Biochemist: The site on the ribonuclease VapC mixes exposed hydrophobic side chains with charged residues and open backbone, so a minibinder has to cover greasy surface without stranding polar groups. What are the sequences?

The target is: MKYLLDTNAISHALKFPAGPVGRRLFEEDADALCTSIVVVAELRFGYMRRGSERLKRDVETLVGSLDILPWESPAEWKYAELRLALERAGTPIGQMDMLIAAHALALDAVVVTANEREFAQVPGLKVENWERD

The starting binder is: EEEEEDLENLSPEEKEALLKFVVKLLRRHRKKFKRERKNGDSSFEDFRKYIKELGGGRFAQFLEPALEILKEEEEAAAQ

Co-folded model of the target and the binder:
């Protein structure tokens, strides 16, 4: 029911506002949509690195319309658990992806991402790809 | 380099759908704008200035028509 938008899902909606991710954002209840403060940090770094005022405006316009949720307890418990599980399975994922996955688990939210392969390795995580599903 | 959707070449139907999307975005911005201004200085005209300063990036062509729709919604709800 609650959808946590990953960095690449937001980026896709910015690039293709009339595309499948953008249309799905229009269709979903605004109260069902959120993103992580971690995702916002990545998006802000991205436009600062490029020095693009247009991208800054794009990012802040879309992100400002979403619930930006803080990374807080019990996300730290979920992080420790999922990191240990991934190590034991020999299937490491990126550090930022682990923070995002932990956040989604703490919220009992579905991660919306094009990076299905990485997120599918996290036990118990619900994952959707709005570019294809 | 990655392609971007050309918002000038969208069909009239796609432009209408995108306008509705921008209205939804602004409605959410309006809610946050009002919440963040605790002493009641949250007039629609102040909000309009805030949105214009935000700029909209690729959504810029939709901001003013979306603001008008939202203003009409708020005026209708106040009656």
């Amino acid at each position: 029911m609650k959808y946590l938008l990953d960095t690449n899902a937001i980026s896709h909606a910015l690039k293709f506002p009339a595309g499948p991710v953008g249309r799905r954002l229009f269709e979903e209840d605004a109260d069902a949509l959120c993103t992580s403060i971690v995702v916002v940090a990545e998006l802000r770094f991205g436009y600062m690195r490029r020095g693009s005022e247009r991208l800054k405006r794009d990012v802040e316009t879309l992100v400002g319309s979403l619930d930006i949720l803080p990374w807080e307890s019990p996300a730290e418990w979920k992080y420790a658990e999922l990191r240990l599980a991934l190590e034991r399975a020999g299937t490491p994922i990126g550090q930022m992806d682990m923070l995002i996955a932990a956040h989604a688990l703490a919220l009992d939210a579905v991660v919306v991402t094009a990076n299905e392969r990485e997120f599918a390795q996290v036990p118990g995580l619900k994952v959707e790809n709005w570019e294809r599903d | 380099e990655e392609e971007e959707e050309d918002l000038e070449n969208l069909s009239p139907e796609e432009k209408e759908a995108l306008l509705k999307f921008v209205v939804k975005l602004l409605r959410r911005h309006r809610k946050k704008f009002k919440r963040e201004r605790k002493n009641g200085d949250s007039s629609f005209e102040d909000f309009r200035k805030y949105i214009k300063e935000l700029g909209g990036g690729r959504f810029a062509q939709f901001l003013e028509p979306a603001l008008e729709i939202l203003k009409e919604e708020e005026e209708a709800a106040a009656q």

Structural biologist: Every structure here is computed, and so is every verdict on binding, with nothing measured. Each candidate is built from the best design so far and compared with it, and mutations always refer to the binder.

Biochemist: What does Arg28His do?

Structural biologist: Predicted binding stays about level, so arginine remains. In the binder's first helix, Arg28 forms salt bridges with the target's Asp31 and Asp67. Histidine loses them but keeps touching the target's Ser65, hydrogen bonds to its backbone and packs against Ala30. Those gains may offset the lost charge pairs.

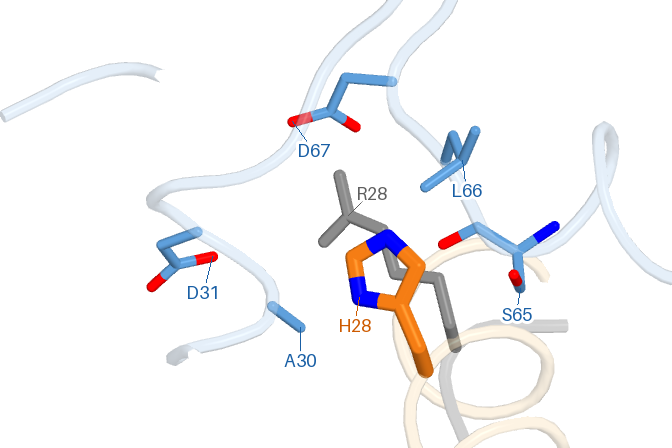
Arg28His beside the target's Ala30, Asp31, Ser65 and Asp67, with the old side chain gray, the new one orange and target residues blue. Here and below, any dashes link polar atoms that lie close in one sampled model; the text follows the consensus of the predictions, so the two can differ.

Biochemist: And Lys24Arg, one helical turn earlier?

Structural biologist: The predicted effect is neutral, and lysine stays. Lys24 hydrogen bonds to the backbone of the target's Leu25, Phe26 and Glu28. Arginine keeps the bonds to Phe26 and Glu28, but loses the one to Leu25 and a contact with Ala30. Either positive side chain seems to suit these backbone oxygens.

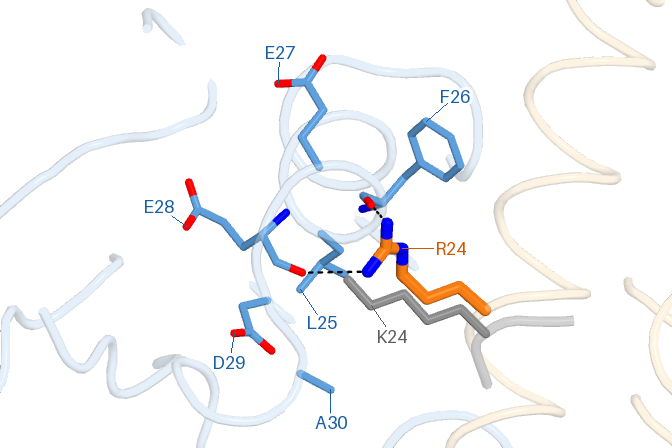
Lys24Arg with the target's Leu25, Phe26, Glu28 and Ala30.

Biochemist: How does Ala17Phe fare?

Structural biologist: It is predicted to bind better and becomes the best design so far. Ala17, also in the first helix, has no steady contact, whereas phenylalanine reaches the target's Ala18, Arg23 and Phe26. The ring probably covers surface that a methyl group leaves bare. Binder Leu18 also gains the target's Ala18, though binder Lys24 loses its bond to the target's Leu25.

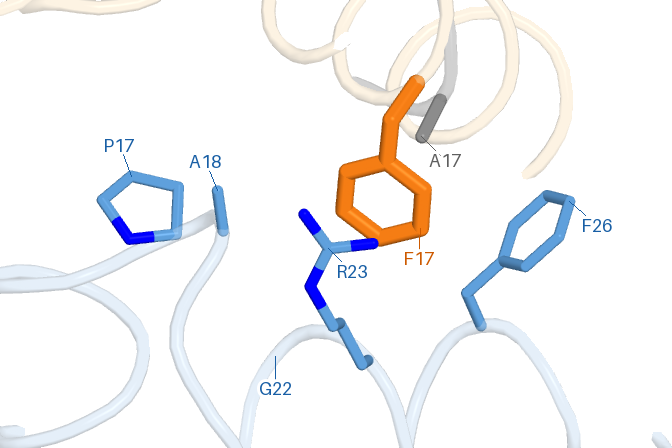
Ala17Phe among the target's Ala18, Arg23 and Phe26.

Biochemist: What about Leu18Ala/Leu54Ile?

Structural biologist: Computed binding goes down, and both leucines stay. Alanine at 18 gives up the packing against the target's Pro17 and Ala18. In the second helix, isoleucine at 54 keeps the target's Thr61 but loses Glu60. Both mutations thin the interface, so either could be responsible.

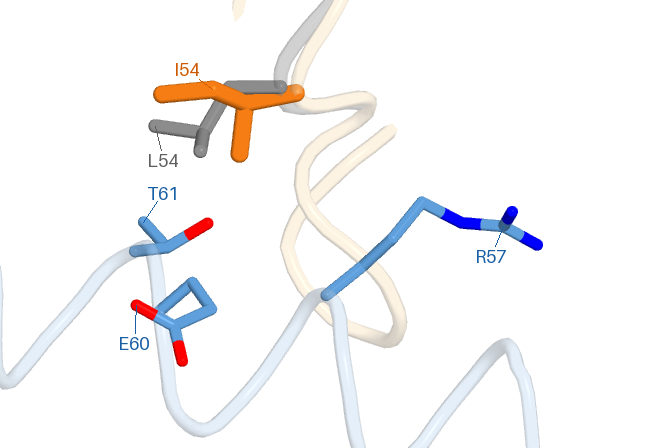
Leu54Ile near the target's Glu60 and Thr61.

Biochemist: And Leu18Tyr/Arg58Asn?

Structural biologist: This pair is expected to hurt and is dropped. Tyrosine keeps leucine's partners, the target's Pro17 and Ala18. Arg58, in a binder loop, hydrogen bonds to the backbone of the target's Leu14 and Lys15 and lies against Arg54, despite their like charges. The shorter asparagine retains only the target's Asp58, and binder Glu5 loses contacts too. Lost reach at 58 is a plausible cause, but tyrosine may contribute.

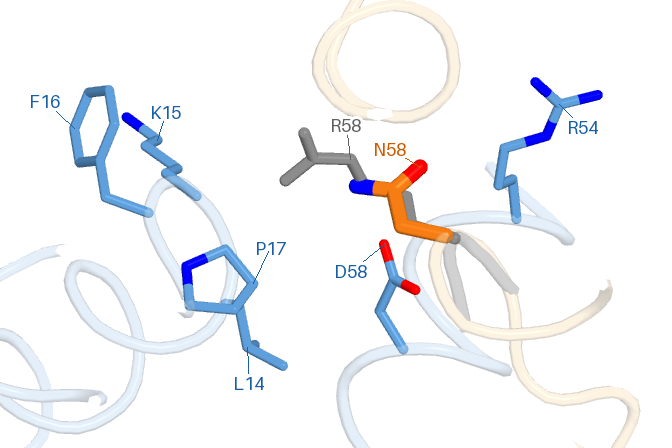
Arg58Asn with the target's Leu14, Lys15, Arg54 and Asp58.

Biochemist: What happens with Leu25Tyr?

Structural biologist: It is predicted to bind far worse, so leucine is kept. Binder Leu25 rests against the target's Leu62 and Ser65. With tyrosine the complex cannot be placed reliably, which leaves no new contacts to read. A rigid ring with a polar tip may be too much for that space.

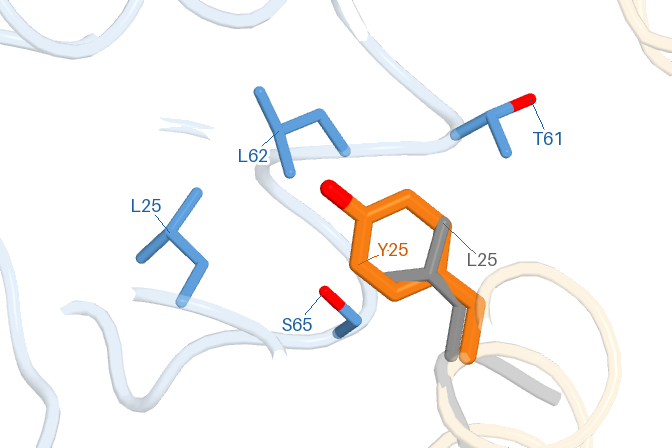
Leu25Tyr with the target's Leu62 and Ser65.

Biochemist: And Phe21Pro?

Structural biologist: The predicted effect is strongly negative, and the candidate is discarded. Phe21 lies against the target's Leu25 and Phe26, while the proline version has no trustworthy bound arrangement. Proline removes the ring and lacks the amide hydrogen a helix needs, so both the packing and the first helix could suffer.

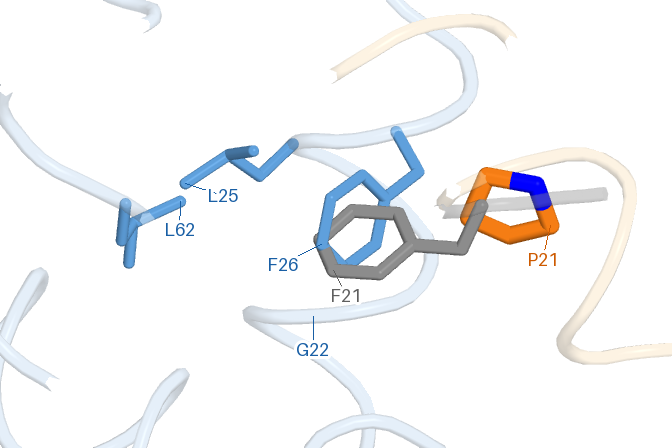
Phe21Pro with the target's Leu25 and Phe26.

Biochemist: What does Glu5Tyr do in the N-terminal loop?

Structural biologist: Computed binding hardly moves, so glutamate stays. Glu5 hydrogen bonds to the backbone of the target's Lys15 and Ala18 and packs along Phe16, Pro17 and Ala18. Tyrosine holds none of this steadily. Binder Arg58 loses some contacts but gains a salt bridge with the target's Asp58. That might compensate, though the contacts do not fully explain the even result.

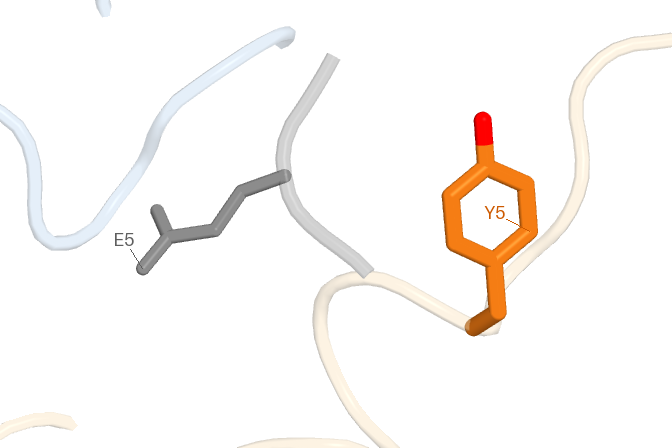
Glu5Tyr, with the old binder laid onto the new pose and no target residue close enough to draw.

Biochemist: How about Phe17Leu/Lys32Asn?

Structural biologist: That candidate is inferior by the score and is set aside. Leucine at 17 only grazes the target's Arg23, giving up Ala18 and Phe26. Lys32, further along the helix, hydrogen bonds to the backbone of the target's Gly64 and Leu66, while asparagine keeps just the Gly64 bond. Both replacements reach less far, and their effects cannot be separated.

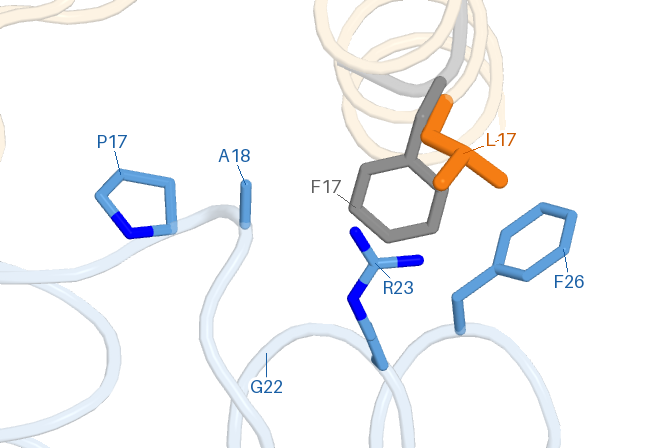
Phe17Leu with the target's Ala18, Arg23 and Phe26.

Biochemist: And His29Ile?

Structural biologist: No real change in binding is predicted, and histidine remains. Isoleucine cannot make histidine's hydrogen bond to the backbone of the target's Thr61, but it still packs on Gly64 and Ser65. Covering that stretch may matter more than the bond.

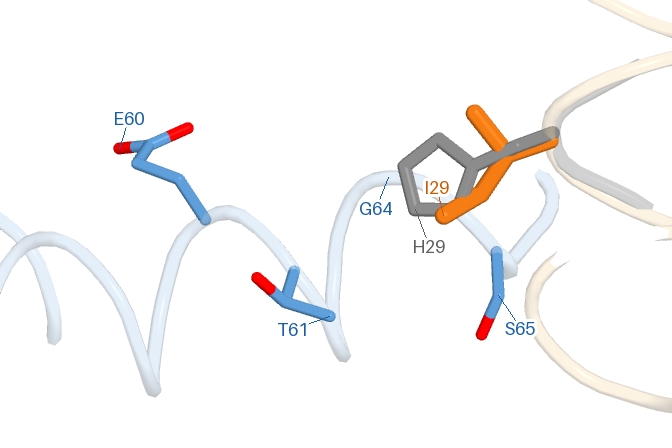
His29Ile with the target's Thr61, Gly64 and Ser65.

Biochemist: What comes of Glu14Tyr/Phe17Ile?

Structural biologist: The pair is predicted to bind worse, so neither is adopted. Tyrosine at 14 packs against the target's Arg23, which glutamate only brushes. Isoleucine at 17 keeps the target's Phe26 but loses Ala18 and Arg23. A small branched side chain probably cannot span the patch as the ring does, though tyrosine's own effect is unknown.

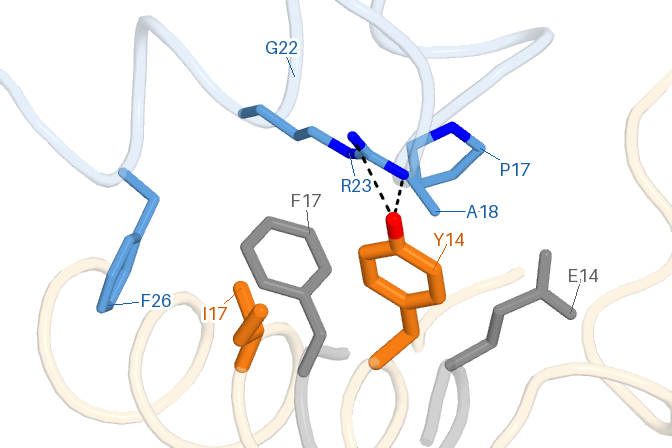
Phe17Ile and Glu14Tyr with the target's Ala18, Arg23 and Phe26.

Biochemist: And Glu5Gln?

Structural biologist: It is expected to help, and joins Phe17 in the best design so far. Glutamine keeps glutamate's backbone bonds and packing along the target's Lys15 to Ala18, and binder His29 gains packing on the target's Thr61. Position 5's contacts alone do not explain the gain. Perhaps a neutral amide pays less than a carboxylate for shedding water against this loop.

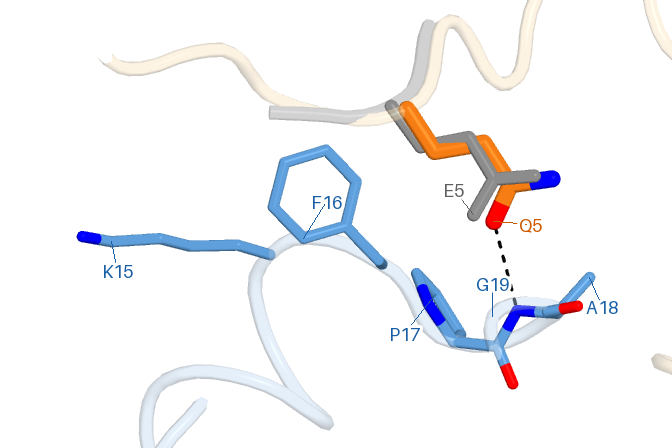
Glu5Gln along the target's Lys15, Phe16, Pro17 and Ala18.

Biochemist: What about the same swap nearby, Glu2Gln?

Structural biologist: The predicted effect is negligible, and Glu2 stays. Its salt bridge with the target's Lys15 disappears, and glutamine finds no lasting partner. A charge pair at a chain end, probably mobile and surrounded by water, may be worth little.

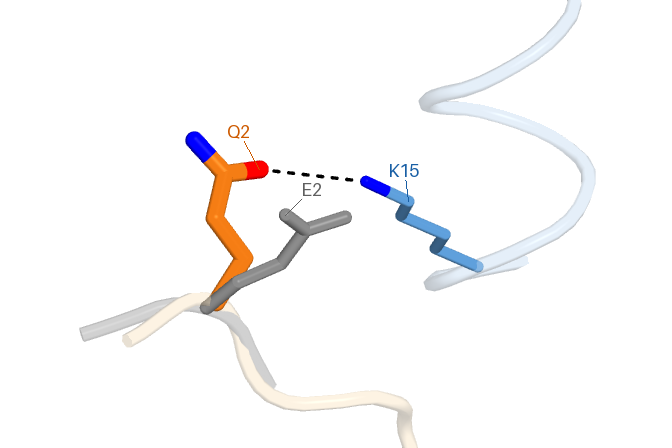
Glu2Gln with the target's Lys15.

Biochemist: How does Gln5Leu/Phe17Leu turn out?

Structural biologist: Computed binding goes down sharply, and the pair is rejected. Leucine at 5 loses the backbone bonds and only skims the target's Lys15 and Ala18. Leucine at 17 touches just the target's Ala18. Salt bridges to the target's Arg23, Arg54 and Asp67 vanish too, suggesting a wider shift. Since tyrosine at 5 is tolerated earlier, that position's lost contacts need not be the cause by themselves.

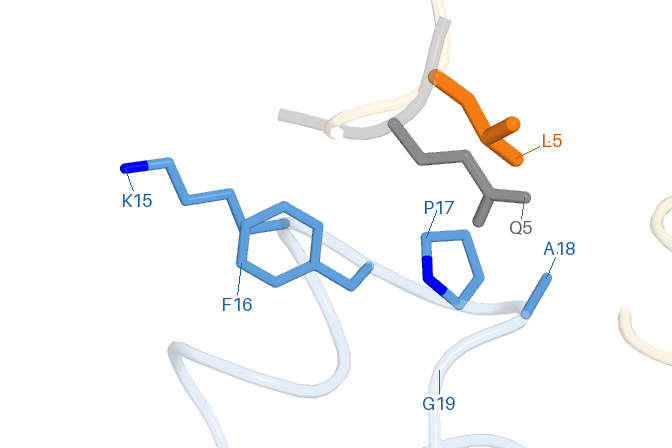
Gln5Leu beside the target's Lys15, Phe16, Pro17 and Ala18.

Biochemist: And Lys20Val?

Structural biologist: The predicted effect is negative, so lysine stays. Both residues pack on the target's Phe26, and the only contact lost is between binder His29 and the target's Thr61, which explains little. Valine is a poorer helix former, and lysine's long chain may lie better along the ring.

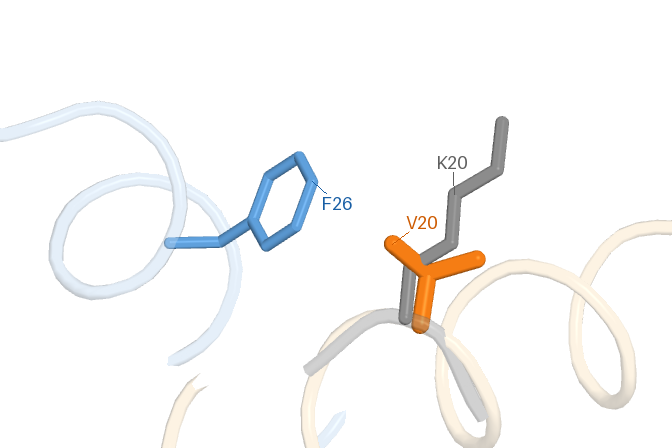
Lys20Val against the target's Phe26.

Biochemist: What does Leu25Met/Arg28Gln do?

Structural biologist: It is superior by the score, and both mutations are carried forward. Methionine keeps leucine's contacts with the target's Leu62 and Ser65. Glutamine still packs on the target's Ala30 and Ser65 but gives up the Asp67 salt bridge, while binder Phe21 gains the target's Gly22. Flexible methionine may settle in where tyrosine apparently cannot, although neither mutation can be credited alone.

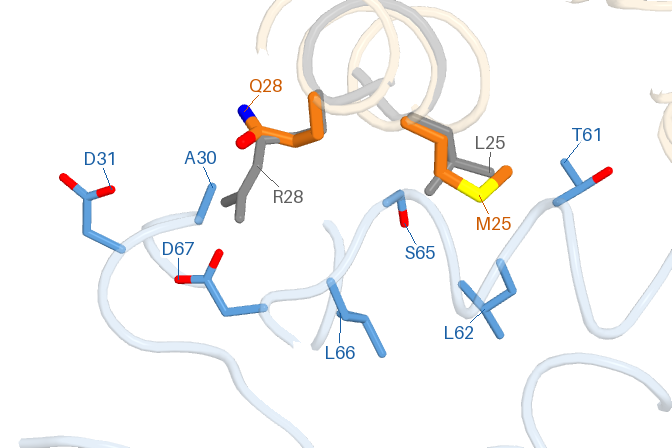
Arg28Gln and Leu25Met with the target's Ala30, Leu62, Ser65 and Asp67.

Biochemist: Which design is best overall?

Structural biologist: That last one, carrying Glu5Gln/Ala17Phe/Leu25Met/Arg28Gln. It is predicted to bind far better than the starting design, with a confidently modelled interface.

Its sequence is: EEEEQDLENLSPEEKEFLLKFVVKMLRQHRKKFKRERKNGDSSFEDFRKYIKELGGGRFAQFLEPALEILKEEEEAAAQ

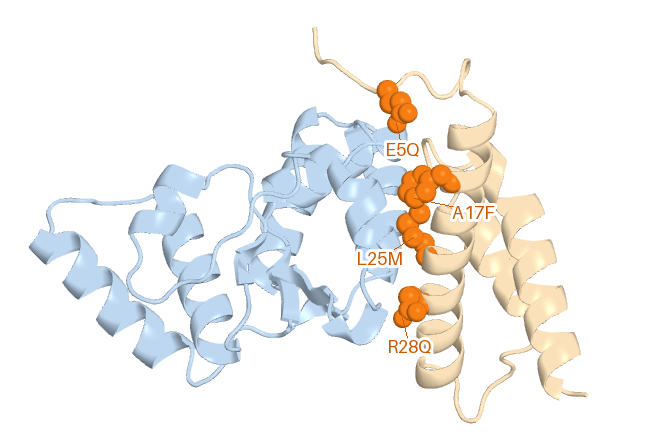
The whole final complex, with the target pale blue, the binder pale orange and side chains that differ from the start as orange spheres.

Biochemist: So what does this target want from a binder?

Structural biologist: The predictions favor a helix with phenylalanines at 17 and 21 around the target's Phe26, a long side chain such as lysine at 20, and methionine or leucine at 25 against the target's Leu62. Binder Leu7, Leu18 and Phe59 cover the target's Pro17, and Leu54 rests on its Thr61.

Around that core, they favor polar side chains that reach the target's backbone: glutamine at 5, lysine or arginine at 24 and, on evidence from paired mutations only, Lys32 and Arg58. Salt bridges from 2 and 28 look dispensable, and 29 accepts histidine or isoleucine.

They argue against proline at 21, tyrosine at 25 and valine at 20. Trading the ring at 17 for leucine or isoleucine also looks unwise, though those changes appear only alongside another mutation.